How do you grip a surface built mostly of loops, where aromatic rings and greasy side chains lie among charges and exposed backbone groups? A binder has to cover the nonpolar patches without leaving buried polar groups short of partners. That was the problem posed to a nanobody by a DUF3499 domain-containing protein from Streptomyces.

Target sequence: MMPPMCAVCPDTPHADKPLSRFTLVYFRATRTYDDDWVGHPENAVWFCDDHAHLAEGLTDLTAPEALARIPAR

Starting nanobody: QVQLVESGGGSVQAGGSLRLSCAASGSGFIIFLMGWYRQAPGKQRELVAAIERSGYAYYADFVKGRFTISRDNAKNTVYLQMNSLKPEDTAVYYCKADAWPRGTNSPAEEYWGQGTQVTVSS

A model of the two together, with the target as the first chain:
Amino acid sequence: MMPPMCAVCPDTPHADKPLSRFTLVYFRATRTYDDDWVGHPENAVWFCDDHAHLAEGLTDLTAPEALARIPAR
Amino acid sequence: QVQLVESGGGSVQAGGSLRLSCAASGSGFIIFLMGWYRQAPGKQRELVAAIERSGYAYYADFVKGRFTISRDNAKNTVYLQMNSLKPEDTAVYYCKADAWPRGTNSPAEEYWGQGTQVTVSS
Repeated sequence: MMPPMCAVCPDTPHADKPLSRFTLVYFRATRTYDDDWVGHPENAVWFCDDHAHLAEGLTDLTAPEALARIPAR
Repeated sequence: QVQLVESGGGSVQAGGSLRLSCAASGSGFIIFLMGWYRQAPGKQRELVAAIERSGYAYYADFVKGRFTISRDNAKNTVYLQMNSLKPEDTAVYYCKADAWPRGTNSPAEEYWGQGTQVTVSS
């Protein structure tokens, strides 16, 4: 299992940027999920608090569509 | 809609233990992430621990092995076992769940409990 990683700046939690500075943003899924599925859903994307604002207004898109509109850093 | 009910809070002396429970009720939802946040007077609400449906758990650095989060997917219930409690753990503890309606591709929405008080005296 991989630690949380920001989709924009590939930061992961560490002493100077702890887990509390990361959040999941849920975009529109490309599939439906049922009770038997236990993986990480493809529409749940980690962002750090420096970059979570970039996802504002994009959550009605799928994750690939939204991330294509967000500049990589 | 999802309703979250916390229980298990209370008063304990430093070094003691408490176990918090949060039961999610409601139908027609898939609950992916459940977790615990806390807020002490004059401080911002902060993440304590969270756990995915798979059982993969995340912990804030200050937990350092003192707390253990677990969940029972059949009961849609999350637990926080808190050991070696310190006065600085005194706060209102809130349960959170990220959930979406079954059979849709809608983004998950967050749901919050009303909180349970934990008080640790020296």

Residues are numbered sequentially along each chain, not by an antibody scheme. All structures and binding effects here were computed, and none was measured.

The first step, Phe32Tyr in the nanobody's CDR1, was predicted to bind worse than the starting design. Phenylalanine had nestled against target Tyr26, His40 and Pro41, while the tyrosine variant could not be placed reliably. The added hydroxyl may have lacked room or a partner.

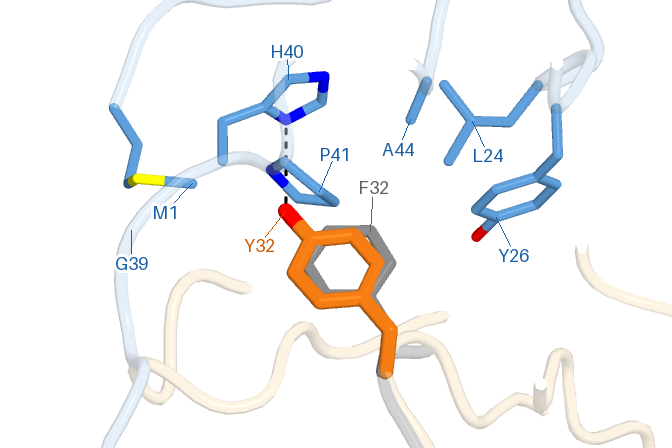
Phe32Tyr near target Tyr26, His40 and Pro41, with the old side chain gray, the new one orange and target residues blue. Dashes in these pictures mark polar contacts in a single prediction; some don't hold up in repeat predictions, and the text doesn't count them.

Ile30Val in CDR1 together with Thr104Val in CDR3 was expected to reduce affinity. Ile30 had rested against target Asp34 and Asp35, and Thr104 had grazed target Arg31 and Thr32. The new complex was too uncertain to interpret, and neither replacement could be blamed separately.

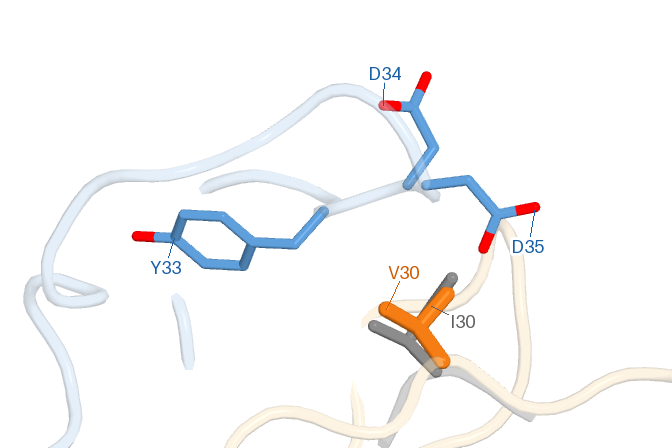
Ile30Val beside target Tyr33, Asp34 and Asp35.

Thr104Ser scored above the starting design and was carried forward. Serine drops a methyl group but keeps the hydroxyl, and it only brushed target Thr32. Such a faint contact did not explain the gain.

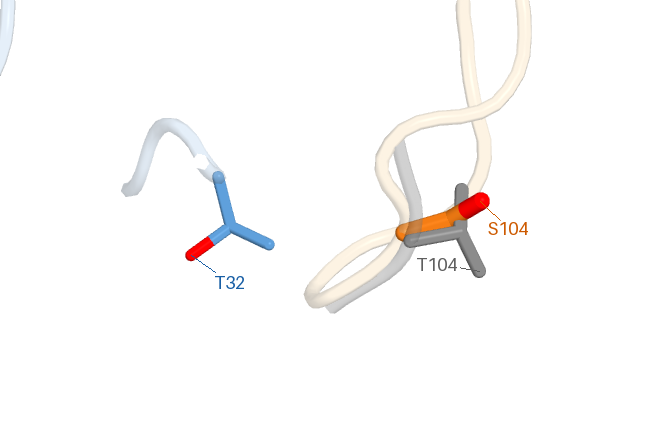
Thr104Ser next to target Thr32.

Next came Tyr56Ser in CDR2 with Asp98Tyr in CDR3, a pair predicted to destabilize the complex severely. Tyr56 had lain against target Met1, and Asp98 had touched and hydrogen-bonded to target Tyr26. No dependable arrangement emerged. Removing a ring at one site or swapping a small acceptor for a bulky ring at the other could each have been costly.

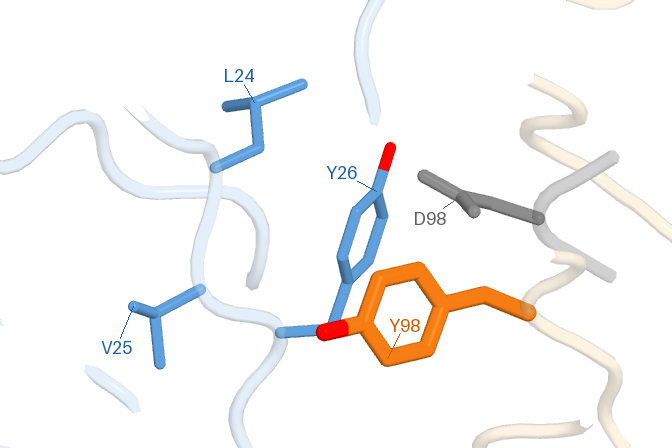
Asp98Tyr near target Leu24, Val25 and Tyr26.

Trp100Gln with Arg102Lys, both in CDR3, was expected to enhance affinity, and both were kept. Tryptophan had leaned on target Tyr33 and Pro41, whereas glutamine hydrogen-bonded to target Asn43. Lysine preserved arginine's salt bridge with target Asp35. Nanobody Ile30 and Phe32 also reached target Tyr33, although Phe32 left His40. Removing the large indole may have let CDR1 settle in, but the credit belonged to the pair.

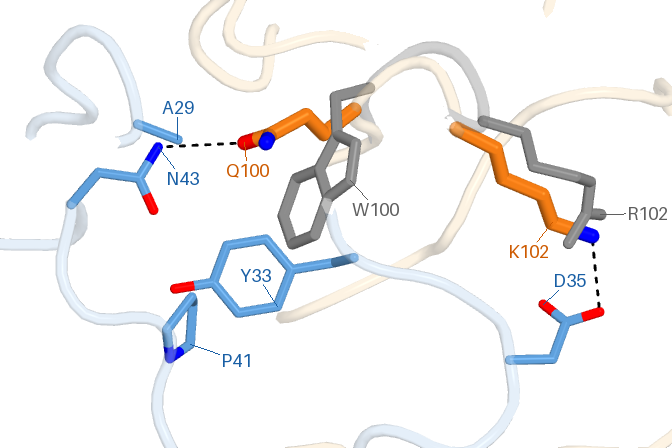
Trp100Gln and Arg102Lys among target Tyr33, Asp35, Pro41 and Asn43.

With Tyr58Leu in CDR2, the nanobody was predicted to bind better, and this became the best design so far. Tyrosine had touched target Pro4, Leu19 and Trp46, and leucine retained Pro4 and Trp46. A compact, wholly nonpolar side chain probably fitted this hydrophobic patch more comfortably, even though it covered less.

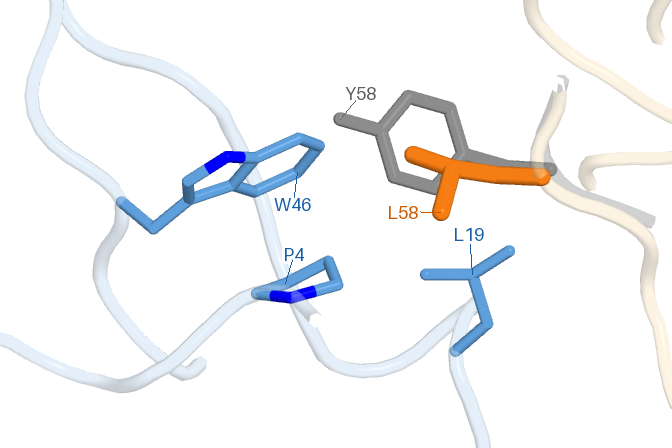
Tyr58Leu against target Pro4, Leu19 and Trp46.

The neighboring replacement Tyr59Ile scored level with the best design so far and was not adopted. Both side chains only skimmed target Leu19, so there was apparently little to gain or lose.

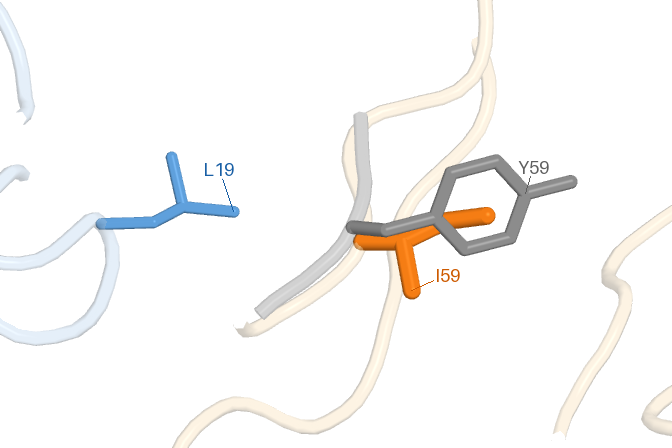
Tyr59Ile near target Leu19.

Asn105Gln in CDR3 was expected neither to help nor to hurt, so asparagine stayed. Both residues touched target Ala29 and shared a main-chain hydrogen bond with it. Glutamine added hydrogen bonds to the backbone of target Ala29 and Thr30 and contact with Arg31. Perhaps these merely replaced bonds to water.

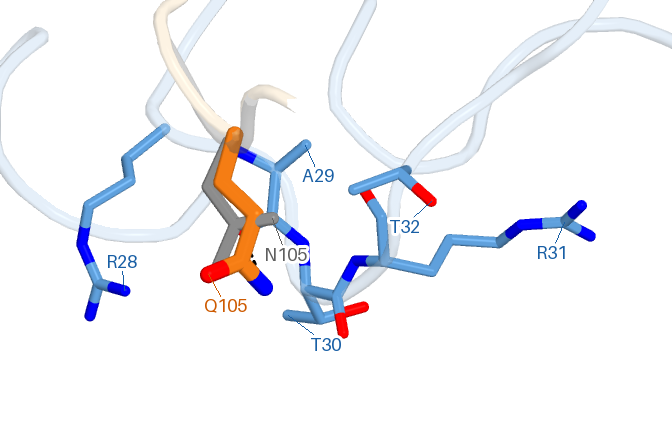
Asn105Gln along the target loop from Arg28 to Thr32.

Leu58Gln was predicted to bind worse. Glutamine kept target Pro4 but traded Trp46 for Leu19, while nanobody Asn105 picked up target Arg28. An amide is costly to strip of water, and this nonpolar patch probably offered little in return.

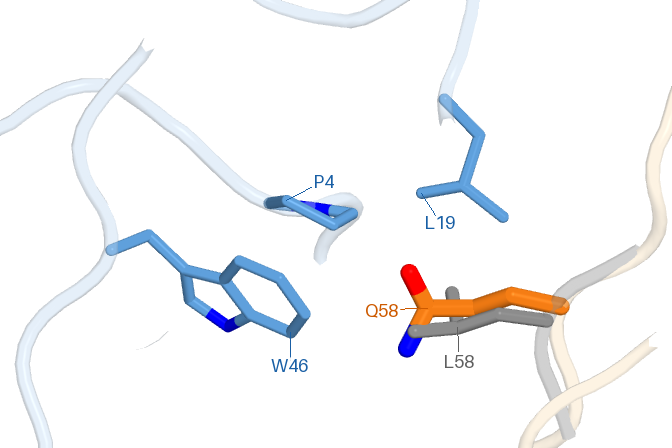
Leu58Gln beside target Pro4, Leu19 and Trp46.

Combining Ile30Val with Ala108Tyr in CDR3 was expected to hurt badly. Ile30 had been touching target Tyr33 and Asp34, and Ala108 had sat against target Tyr26. The variant had no trustworthy binding geometry. A ring in place of a methyl could have crowded Tyr26, but Ile30Val had now appeared in two unfavorable pairs and was also suspect.

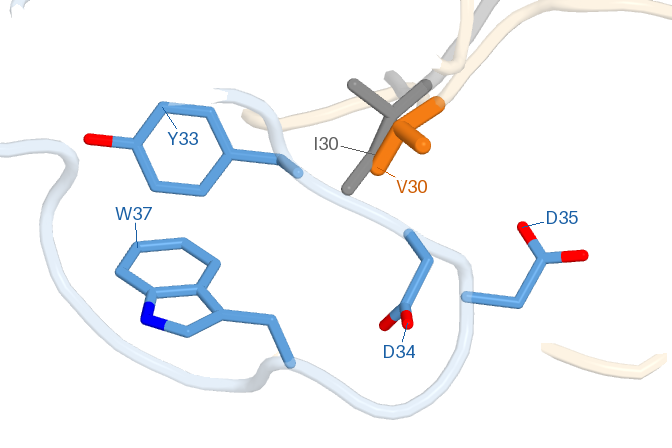
Ile30Val near target Tyr33, Asp34, Asp35 and Trp37.

Glu52Leu in CDR2 scored far below the best design so far. Glutamate had hydrogen-bonded to target His40, and leucine found no lasting contact with the target. As this replacement came alone, it strongly suggested that the histidine needed a polar partner.

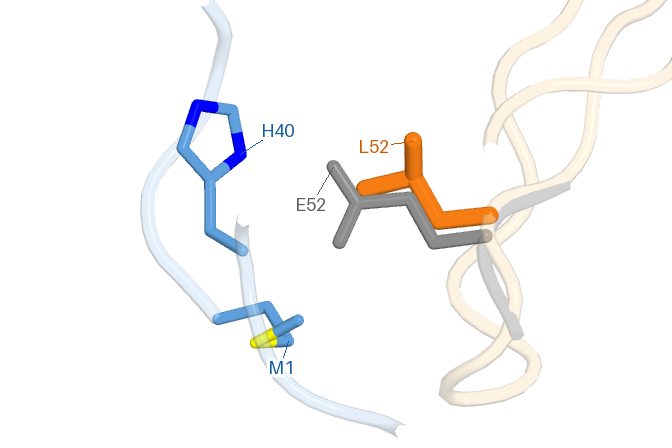
Glu52Leu near target Met1 and His40.

Leu33Ile in CDR1 was predicted to destabilize the complex. Both isomers touched target Leu24, so the contacts did not account for the loss. Isoleucine branches closer to the backbone, which may have suited the space less well.

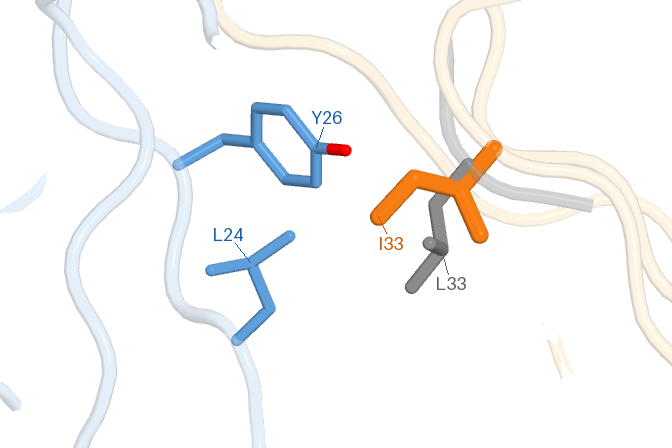
Leu33Ile beside target Leu24 and Tyr26.

For Gln100Phe, the expectation was a large reduction in affinity. The hydrogen bond to target Asn43 gave way to ring contacts with target Trp37 and Pro41. Nanobody Phe32 swapped target Tyr33 for His40, Leu33 lost target Leu24, and Asn105 gained a hydrogen bond to target Arg28. As with the original tryptophan, a ring here seemed to keep Phe32 away from Tyr33.

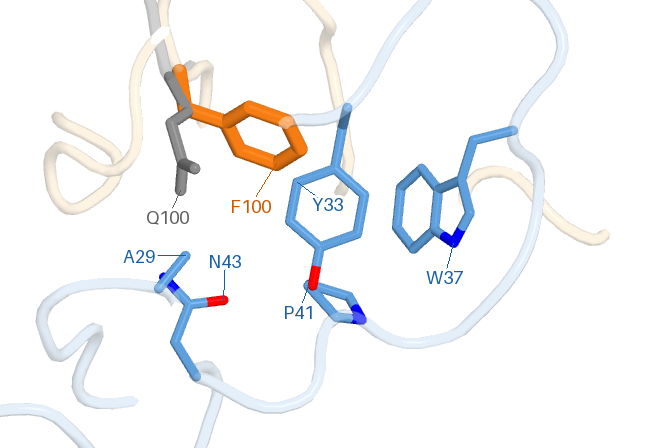
Gln100Phe among target Tyr33, Trp37, Pro41 and Asn43.

Leu58Asn was expected to hurt. As with glutamine, the side chain touched target Pro4 and Leu19 but lost Trp46, and nanobody Asn105 gained target Arg28. Asparagine is close to leucine in size, which pointed to polarity as the likely trouble.

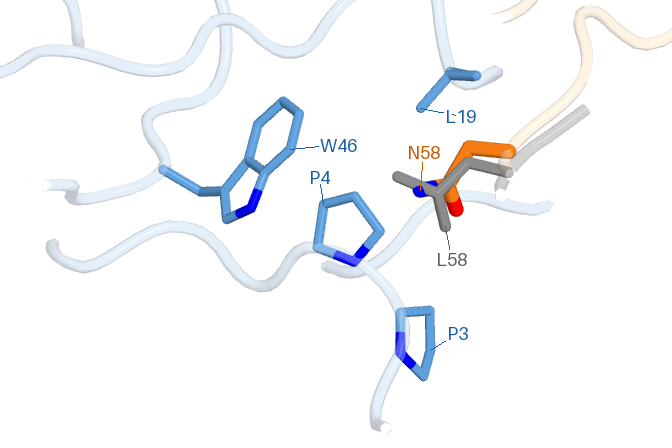
Leu58Asn near target Pro4, Leu19 and Trp46.

Asn105Phe left predicted affinity about unchanged and was set aside. The ring spread along the target loop from Arg28 to Thr32, and the main-chain bond to Ala29 survived. Covering more of this largely polar loop apparently earned nothing.

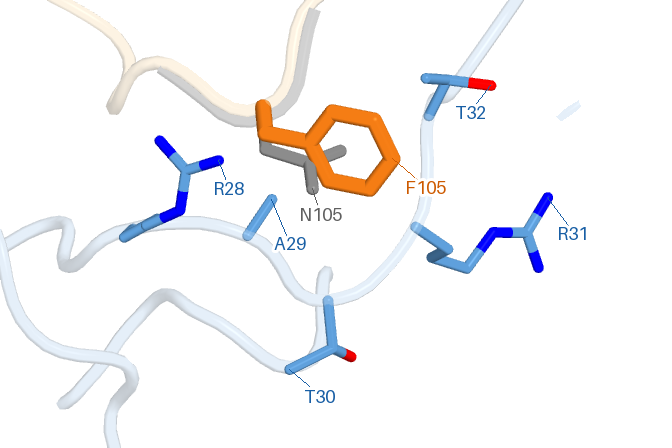
Asn105Phe along target Arg28 to Thr32.

Asn105Trp scored below the best design so far. It also kept the main-chain bond to target Ala29, while reaching Arg28, Arg31 and Thr32. The contacts showed no clear fault, though the indole may have exceeded the bulk this position tolerated.

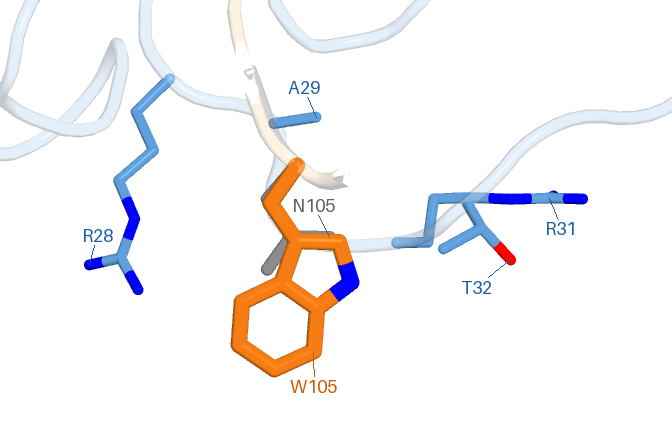
Asn105Trp beside target Arg28, Ala29, Arg31 and Thr32.

Tyr56Phe was predicted to bind about as well, and tyrosine was retained. Either ring lay against target Met1, suggesting that the hydroxyl contributed little.

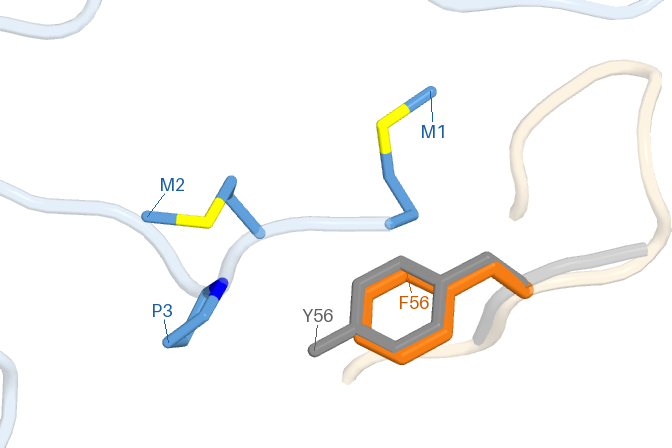
Tyr56Phe near target Met1, Met2 and Pro3.

Glu110Tyr in CDR3 was predicted to stabilize the complex and was carried forward. Glutamate had made no persistent contact, whereas tyrosine lay against target Tyr26 and hydrogen-bonded to the backbone of target Leu24. Framework Leu47 also gained target Ser20. Tyrosine plausibly suited this spot because it offered both a ring for the aromatic neighbor and a polar tip for the strand.

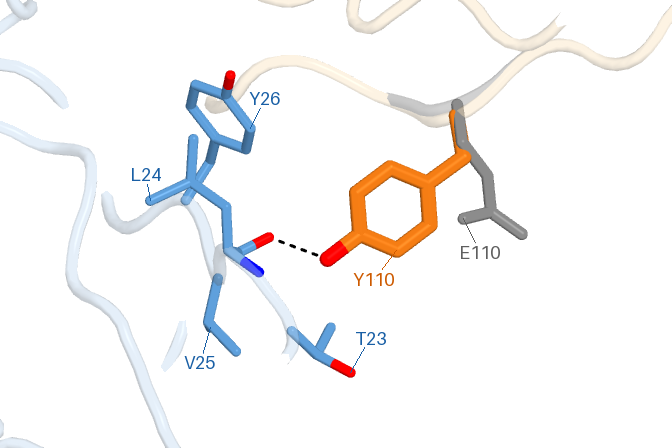
Glu110Tyr beside the target strand from Thr23 to Tyr26.

Shortening the side chain with Gln100Asn was expected to reduce affinity. The hydrogen bond to target Asn43 vanished, and asparagine formed nothing stable instead. Nanobody Tyr56 gained a hydrogen bond to the backbone of target Met1, and Pro107 reached target Arg28 and Thr59, without making up the loss. The amide seemingly needed glutamine's reach.

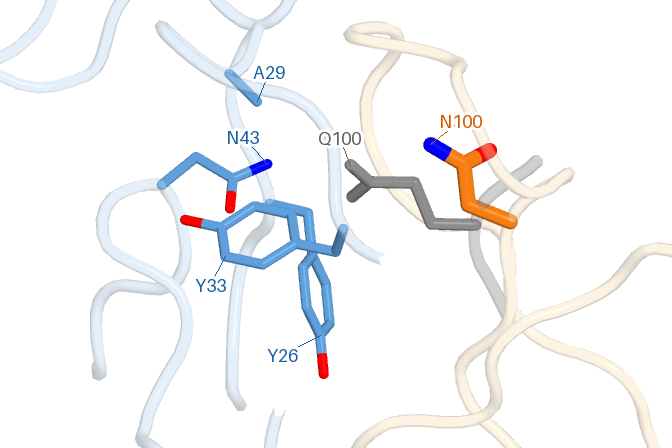
Gln100Asn near target Tyr33 and Asn43.

The best design overall carried Tyr58Leu, Trp100Gln, Arg102Lys, Thr104Ser and Glu110Tyr. It was predicted to bind far better than the start, with a confidently modelled interface.

Final nanobody: QVQLVESGGGSVQAGGSLRLSCAASGSGFIIFLMGWYRQAPGKQRELVAAIERSGYALYADFVKGRFTISRDNAKNTVYLQMNSLKPEDTAVYYCKADAQPKGSNSPAEYYWGQGTQVTVSS

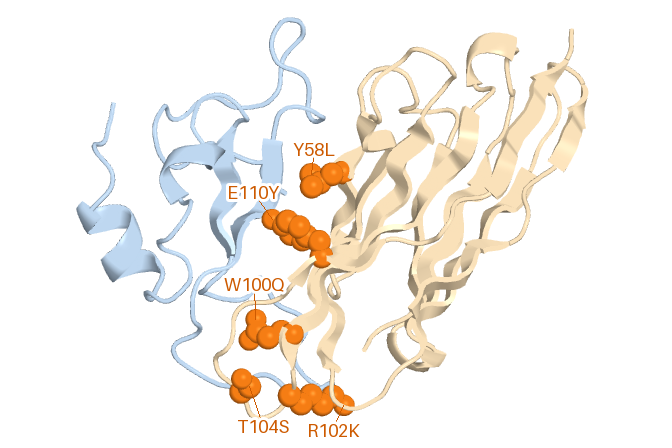
The final complex, with the target pale blue, the nanobody pale orange and side chains that differ from the start as orange spheres.

So what did this target want? The predictions favored surrounding its Tyr26 with nanobody Phe32, Asp98, Pro107, Ala108 and Tyr110, mixing close nonpolar contact with hydrogen bonding. They favored leucine at nanobody position 58 against target Pro4 and Trp46, leucine at 33 against target Leu24, and glutamate at 52 for target His40. Glutamine at 100 had the length to reach target Asn43, and serine was preferred at 104. Ile30 against target Tyr33, a ring at 56 against Met1 and a positive charge at 102 for Asp35 all persisted, though their individual worth was not isolated. Position 105 held its main-chain bond to target Ala29 with every side chain tried.

The predictions argued against amides at 58, leucine at 52, phenylalanine or asparagine at 100, an added hydroxyl at 32, isoleucine at 33 and tryptophan at 105. Tyrosine at 98 or 108 and valine at 30 deserved caution, having appeared only in unfavorable pairs. Matching a side chain's size and polarity to its patch was favored over simply touching more of the target.